# Substitutions in a minibinder against integration host factor

The binder covers a stretch of strands and an adjoining loop on integration host factor, a bacterial DNA-bending protein. This surface mixes positively charged side chains with small nonpolar patches.

Target sequence: MNTSELIEQLAQDHKLSRVKAKRILNSIFQAITESAARGDQVSISGFGRFKVATRPEREGRNPTTGAPITIAASKKVVFSPSKPVREALNA

Starting binder, a helical design of 93 residues: SMLERTYRRLEAEQWDLDLMFNYASTAKQARTILRRWKRLHGQNKELIRQAKEAGDEELADKTDVYAQLAHEGIGDTKEKLAALEAAEAAANQ

This is the structural model for those sequences.
């Protein structure tokens, strides 16, 4: 399933125009993205959680040469499915 | 606590391996990194188990992030290792 198919399904299921369905879908994922960019978790009841690991900028060394480097700040996001989702996958 | 100290040690190892992965340029380096990812993944899974036994769901939840990242690191490093092995084999012709 791709984005266009998901939009079409939402539009049909809820009797919405494709434009409105797309706008709703985009708003959901934009909210998740913005919250994750702040380092915050996003918990979707019955679905799962988007969790963020954050490394602040620090001084370190190139592991190959030993040269001093500035190691840039970084964020990574992961998804943990809820129990209902995990059970549905293995039903 | 001891579990929290373990968490911070494993967290630091995660970011050290991420850095080493970015600079790795030989199959030997990639094999070392792969072995360390596998160990780190197991250590995070064990810490999750211990945190749940202690009733510390917050620690289990935040450790699960690093267990998933270590699992991803295993996959990414296997891909990089395969490419490096192919390049080194070609260089020996």
């Amino acid at each position: 399933m791709n984005t266009s198919e998901l939009i079409e399904q939402l539009a049909q299921d809820h009797k919405l125009s494709r434009v409105k369905a797309k706008r709703i879908l985009n708003s959901i994922f934009q909210a998740i993205t913005e919250s994750a960019a702040r380092g915050d978790q996003v918990s979707i009841s019955g679905f799962g959680r988007f969790k963020v690991a954050t490394r602040p900028e620090r001084e370190g060394r190139n592991p190959t040469t030993g040269a001093p480097i500035t190691i840039a700040a970084s964020k990574k996001v992961v998804f943990s499915p809820s129990k209902p989702v995990r059970e549905a996958l293995n039903a | 606590s001891m579990l929290e100290r373990t968490y911070r040690r494993l967290e630091a190892e995660q970011w050290d391996l991420d850095l080493m992965f970015n600079y790795a340029s030989t199959a030997k380096q990639a094999r070392t990194i792969l072995r360390r990812w596998k160990r780190l993944h197991g250590q995070n899974k064990e810490l999750i188990r211990q945190a749940k036994e202690a009733g510390d769901e917050e620690l289990a939840d935040k450790t699960d992030v690093y267990a998933q990242l270590a699992h991803e690191g295993i996959g990414d490093t296997k891909e990089k290792l395969a490419a490096l092995e192919a390049a080194e084999a070609a260089a020996n012709q």

All structures and effects described here are computed rather than measured. Each variant modifies the working design, meaning the best binder so far, and only improvements carry forward.

## Asp18Trp/Tyr23Leu

Does Asp18Trp/Tyr23Leu improve complementarity with the target?

Result: No, predicted binding worsens sharply. The binder's first helix gives up Asp18, which forms a salt bridge with target Lys76, and Tyr23, which rests against target Asn62, Pro63 and Ile69. The variant cannot be placed reliably, so its new contacts are unknown.

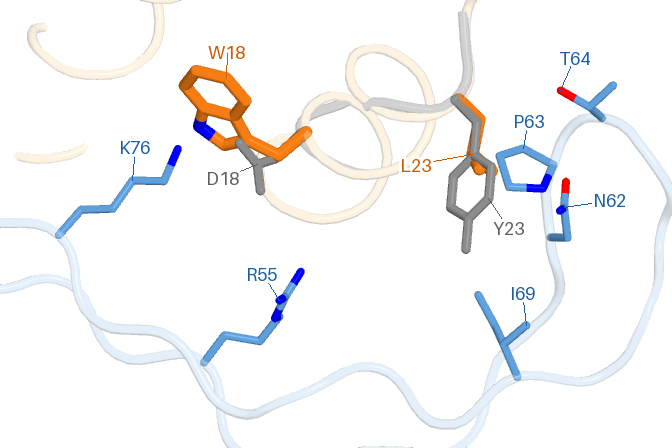
Asp18Trp/Tyr23Leu overlaid on the earlier pose, with old side chains gray, new ones orange and target residues, including Pro63 and Lys76, blue. The close-ups each come from a single predicted structure, whose polar contacts are dashed; the text follows the consensus of the predictions, so the two can differ.

## Ser25Thr/Trp37Met

What's the binding verdict on Ser25Thr/Trp37Met?

Result: Indifferent, with no real change predicted. Binder positions 25, in a loop, and 37, in the second helix, make no lasting target contact before or after.

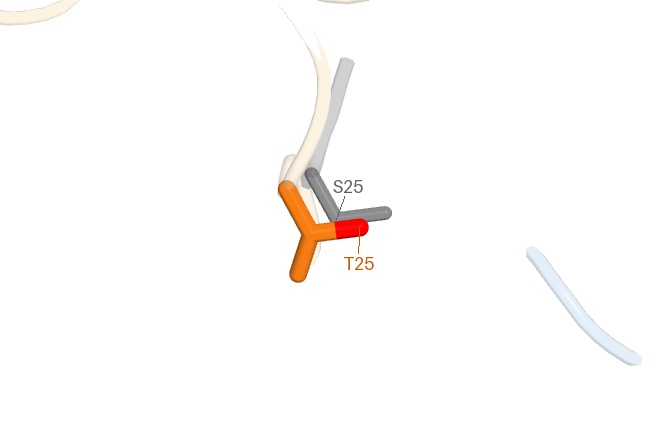
Ser25Thr, with no target residue close enough to draw.

## Asp18Leu/Asp64Tyr

Which binds more tightly, Asp18Leu/Asp64Tyr or the working design?

Result: The working design, by a wide predicted margin. Binder Asp18 and Asp64 pair with target Lys76 and Lys51, respectively. Uncharged replacements cannot form these salt bridges, which may explain why no dependable complex emerges.

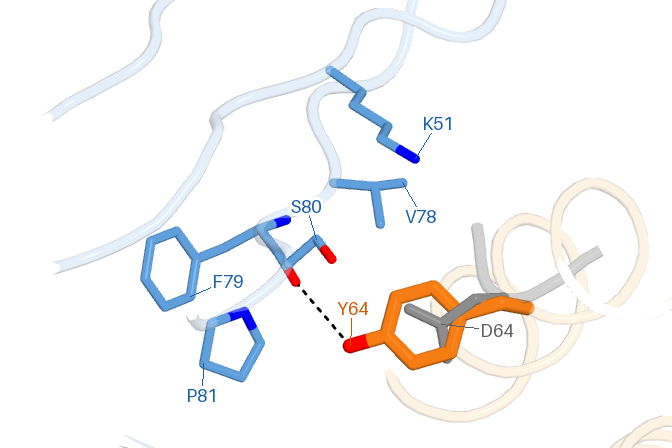
Asp64Tyr near target Lys51, Val78 and Ser80.

## Asn44Thr

How does Asn44Thr affect recognition of the target?

Result: Predicted recognition improves, and Asn44Thr joins the working design. Neither side chain at this second-helix position steadily touches the target. Elsewhere, binder Trp15 gains packing against target Ser74, and binder Asp18 against target Lys76, suggesting an indirect effect on fit.

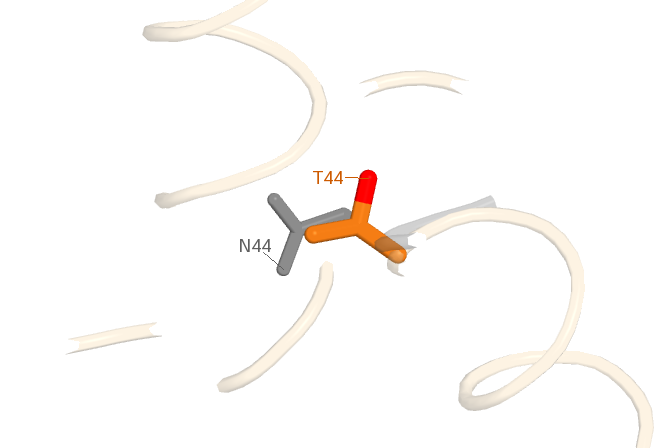
Asn44Thr, with no target residue within drawing range.

## Ala54Asp/Asp64Glu

Does Ala54Asp/Asp64Glu favor or disfavor binding?

Result: It disfavors predicted binding. In the binder's third helix, Asp64 pairs with target Lys51 and hydrogen-bonds to target Ser80. Glu64 only grazes that lysine, and binder Gln68 also loses its bond to the serine. Side-chain length may matter alongside charge, although binder position 54, outside the interface, could contribute.

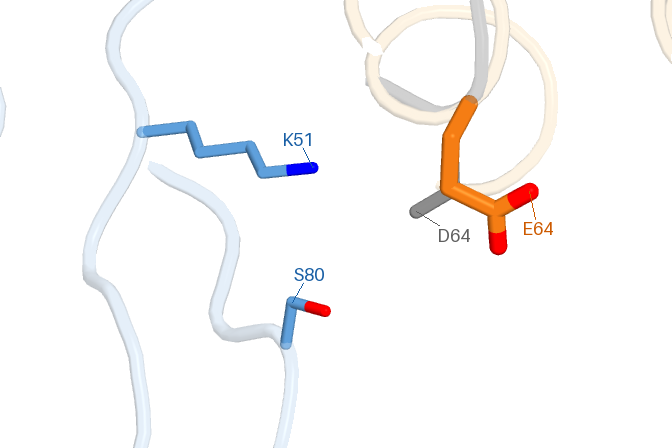
Asp64Glu beside target Lys51 and Ser80.

## Trp15His/Val65Tyr

How does Trp15His/Val65Tyr bind compared with the working design?

Result: It is predicted to bind far more weakly, with no trustworthy placement. Binder Trp15 spreads across target Ala53, Thr54, Arg55, Ser74 and Lys76, while binder Val65 fits against target Lys51 and Val78. Histidine may cover too little, and tyrosine may crowd the valine's site.

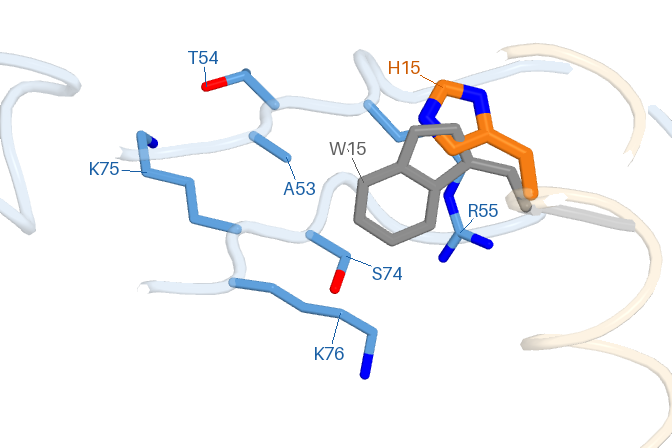
Trp15His overlaid on the earlier pose, near target Ala53, Arg55 and Lys76.

## Asp18Gly/Asp64Pro

Does Asp18Gly/Asp64Pro improve the fit at the interface?

Result: No, modelled binding is much worse, and the binder's position becomes uncertain. The salt-bridge partners of target Lys76 and Lys51 at these positions are removed, and glycine and proline may also destabilize the binder's helices.

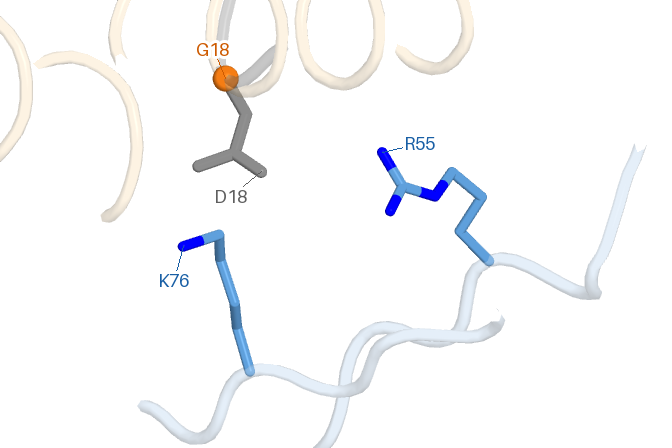
Asp18Gly superimposed on the earlier pose, beside target Arg55 and Lys76.

## Asp18Gln/Leu69Glu

What's the verdict on Asp18Gln/Leu69Glu?

Result: Unfavorable, with far weaker predicted binding and no reliable arrangement. Glutamine lacks the charge that pairs binder Asp18 with target Lys76. Binder Leu69 lies against target Lys76 and Val78, where partly burying a glutamate could be costly despite the nearby lysine.

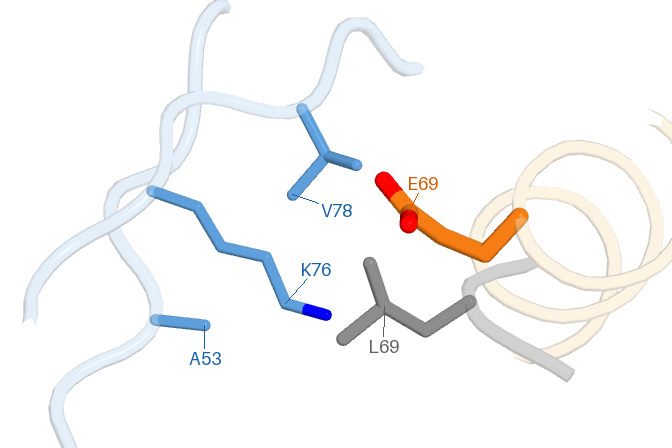
Leu69Glu near target Ala53, Lys76 and Val78.

## Gln14Tyr/Phe21His

Which holds the target more tightly, Gln14Tyr/Phe21His or the working design?

Result: The variant is predicted to, and both substitutions are kept. Binder Gln14 only brushes target Lys76, whereas Tyr14 packs against it, plausibly along the lysine's hydrocarbon stem. Binder Asp18 loses its packing there but keeps its salt bridge. Binder position 21 has no steady contact either way, though its contribution cannot be separated.

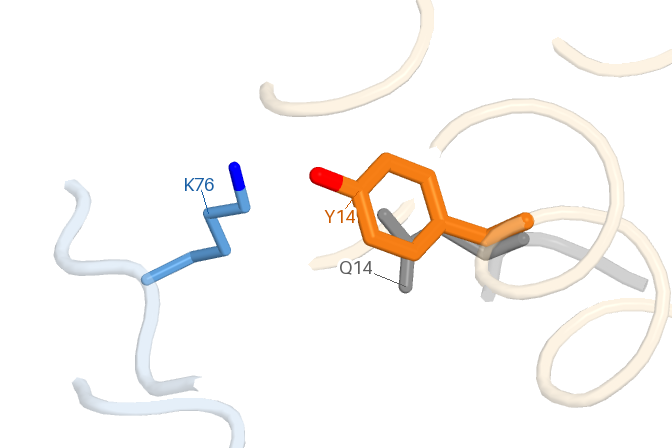
Gln14Tyr beside target Lys76.

## Tyr23Leu

What does Tyr23Leu do to target recognition?

Result: Predicted recognition suffers. Binder Leu23 retains the tyrosine's contacts with target Asn62 and Pro63 but loses target Ile69. The smaller side chain apparently cannot span the whole patch.

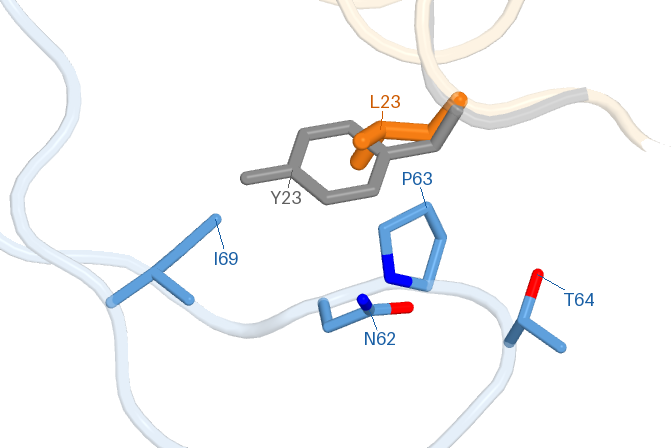
Tyr23Leu near target Asn62, Pro63, Thr64 and Ile69.

## Trp15Glu/Tyr23Ile

Does Trp15Glu/Tyr23Ile help or hinder binding?

Result: It greatly hinders predicted binding, leaving no credible docking. The binder loses one aromatic ring from the target's strands around Arg55 and another from beside target Pro63. Smaller replacements probably cannot supply the same packing.

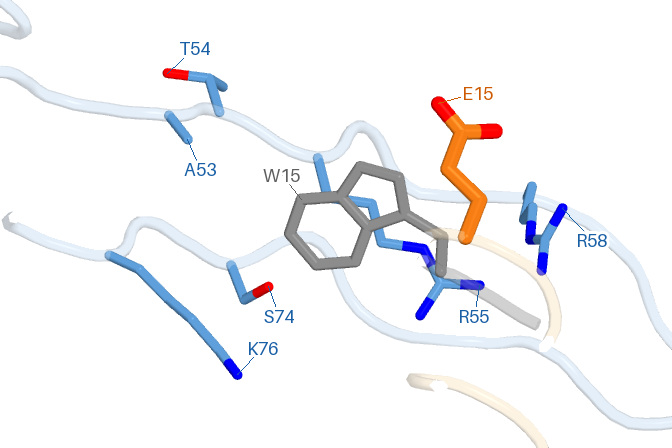
Trp15Glu near target Arg55, Arg58 and Lys76.

## Lys28Arg/Glu58Asp

How does Lys28Arg/Glu58Asp compare with the working design?

Result: It is expected to bind about equally well. These substitutions, in the binder's second and third helices, preserve charge at positions that stay off the interface.

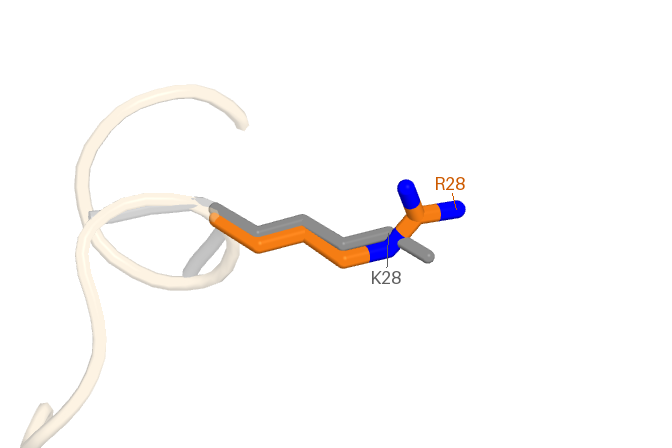
Lys28Arg, with no target residue near enough to show.

## Glu72Trp

Does Glu72Trp improve complementarity with the target?

Result: No, computed binding is essentially unchanged. Glu72, in the binder's third helix, scarcely reaches target Val78, and Trp72 finds no stable contact despite its bulk.

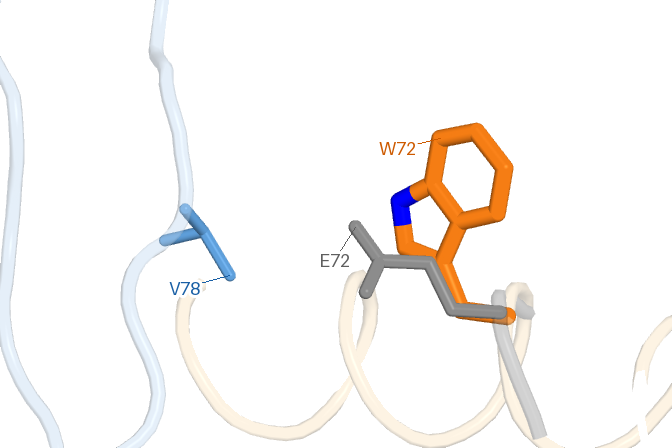
Glu72Trp near target Val78.

## Tyr23Ser

What's the binding verdict on Tyr23Ser?

Result: Unfavorable, with much weaker predicted binding. Binder Ser23 gains a hydrogen bond to target Thr64 but gives up packing against target Asn62, Pro63 and Ile69. Leucine keeps some of that packing and costs less, suggesting that coverage of this patch is what counts.

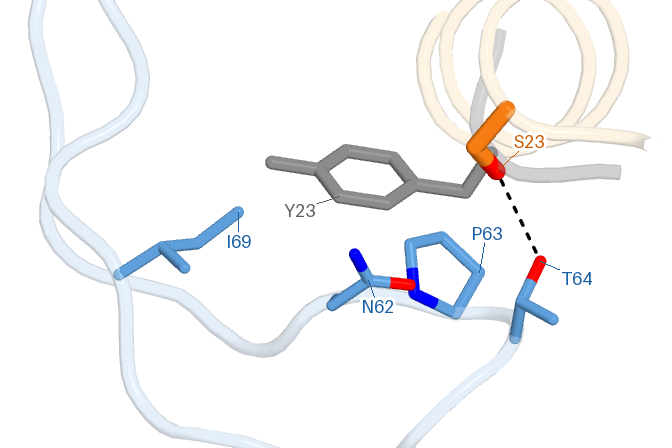
Tyr23Ser near target Asn62, Pro63, Thr64 and Ile69.

## Asn22Gln/Trp37Met

Which binds more tightly, Asn22Gln/Trp37Met or the working design?

Result: The variant does in the prediction, and both substitutions carry forward. Neither position steadily contacts the target before or after, although binder Tyr14 gains a hydrogen bond to target Lys76. The contacts do not explain how, and neither substitution is tested alone.

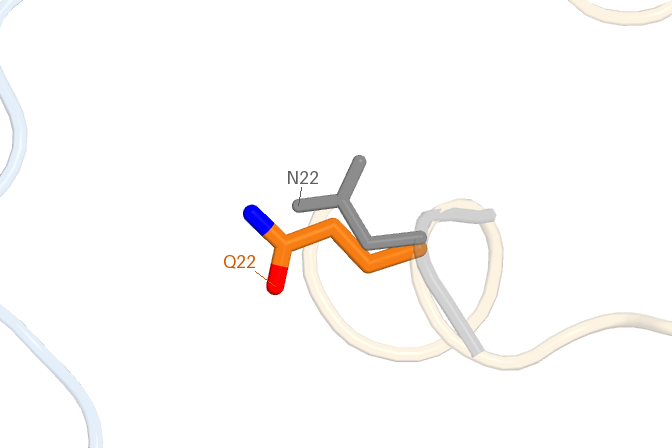
Asn22Gln, with no target residue close enough to include.

## Tyr14Gly/Leu69Ala

How does Tyr14Gly/Leu69Ala affect recognition?

Result: Modelled recognition suffers badly. Binder Gly14 loses the tyrosine's packing and hydrogen bond with target Lys76, while binder Ala69 still touches that lysine but misses target Val78. Binder Gln68 also loses its bond to target Ser80. New packing between binder Tyr66 and the lysine apparently cannot compensate.

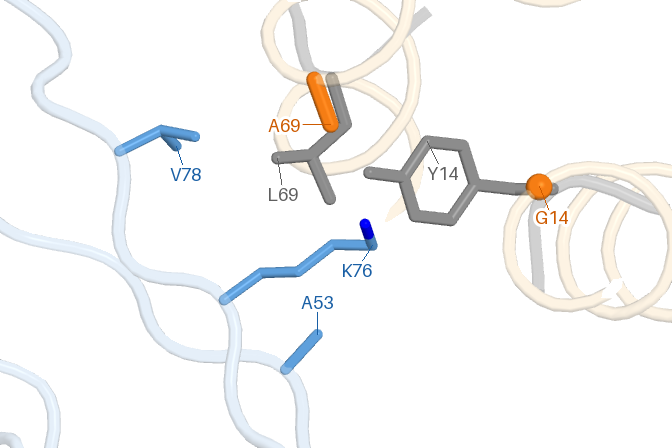
Tyr14Gly/Leu69Ala near target Ala53, Lys76 and Val78.

## Leu19Phe/Leu69Arg

Does Leu19Phe/Leu69Arg favor or disfavor binding?

Result: It strongly disfavors predicted binding, and no convincing complex forms. Binder Leu19 nestles against target Pro63 and Ile71, where phenylalanine may be too bulky. Binder Arg69 would replace nonpolar packing against target Lys76 and Val78 with a potentially repulsive charge.

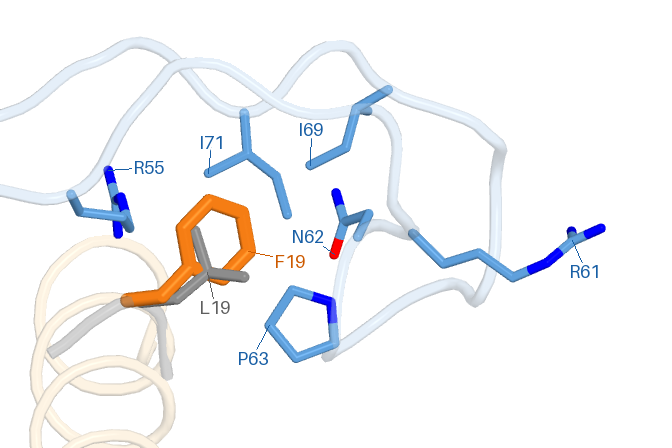
Leu19Phe overlaid on the earlier pose, near target Pro63, Ile69 and Ile71.

## Trp15Asn/Asp61Gln

How does Trp15Asn/Asp61Gln bind relative to the working design?

Result: It is predicted to bind far more weakly, with its placement unresolved. Asparagine lacks the broad face of binder Trp15, and glutamine cannot reproduce binder Asp61's salt bridges to target Arg49 and Lys51. Either loss, or both, could be responsible.

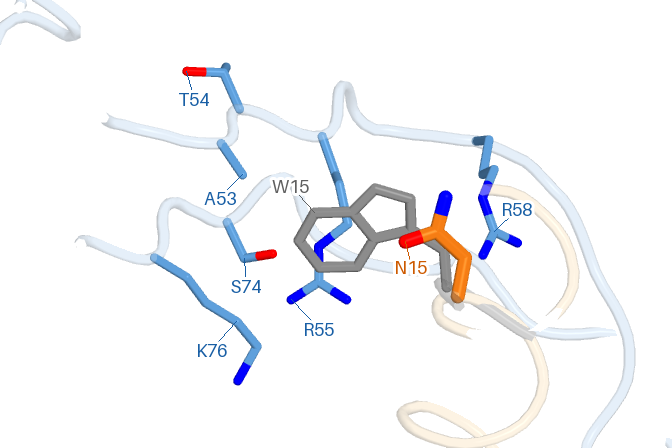
Trp15Asn near target Ala53, Arg55 and Lys76.

## Gln14Tyr/Phe21His/Asn22Gln/Trp37Met/Asn44Thr

These accumulated substitutions give the best design overall, which has a confidently modelled interface and is predicted to bind far better than the start.

Final sequence: SMLERTYRRLEAEYWDLDLMHQYASTAKQARTILRRMKRLHGQTKELIRQAKEAGDEELADKTDVYAQLAHEGIGDTKEKLAALEAAEAAANQ

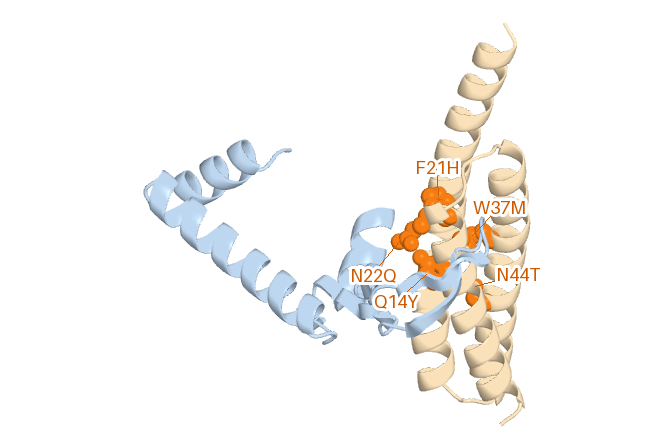
The final complex, with the target pale blue, the binder pale orange and side chains that differ from the start as orange spheres.

## What this target wants from a binder

On the binder's first helix, the predictions favor broad aromatic side chains: Tyr14 against target Lys76, Trp15 across the strands, and Tyr23 spanning target Asn62, Pro63 and Ile69. Only Tyr23 among these is supported by single substitutions. Binder Leu19 and Met20 add nonpolar cover over target Pro63.

They also favor aspartates at binder positions 18, 61 and 64, facing the target's lysines and Arg49. On the third helix, Val65, Gln68 and Leu69 surround target Val78, with Gln68 also hydrogen-bonding to target Ser80, and Tyr66 covers target Ala53. Substitutions outside the interface can help, as Asn44Thr does.

The predictions argue against shrinking the first helix's contacting aromatics, neutralizing those aspartates, lengthening Asp64, enlarging Leu19 or Val65, shortening or charging Leu69, and putting glycine or proline in the contacting helices. Most of these cautions come from paired substitutions, so the cost of each alone remains uncertain.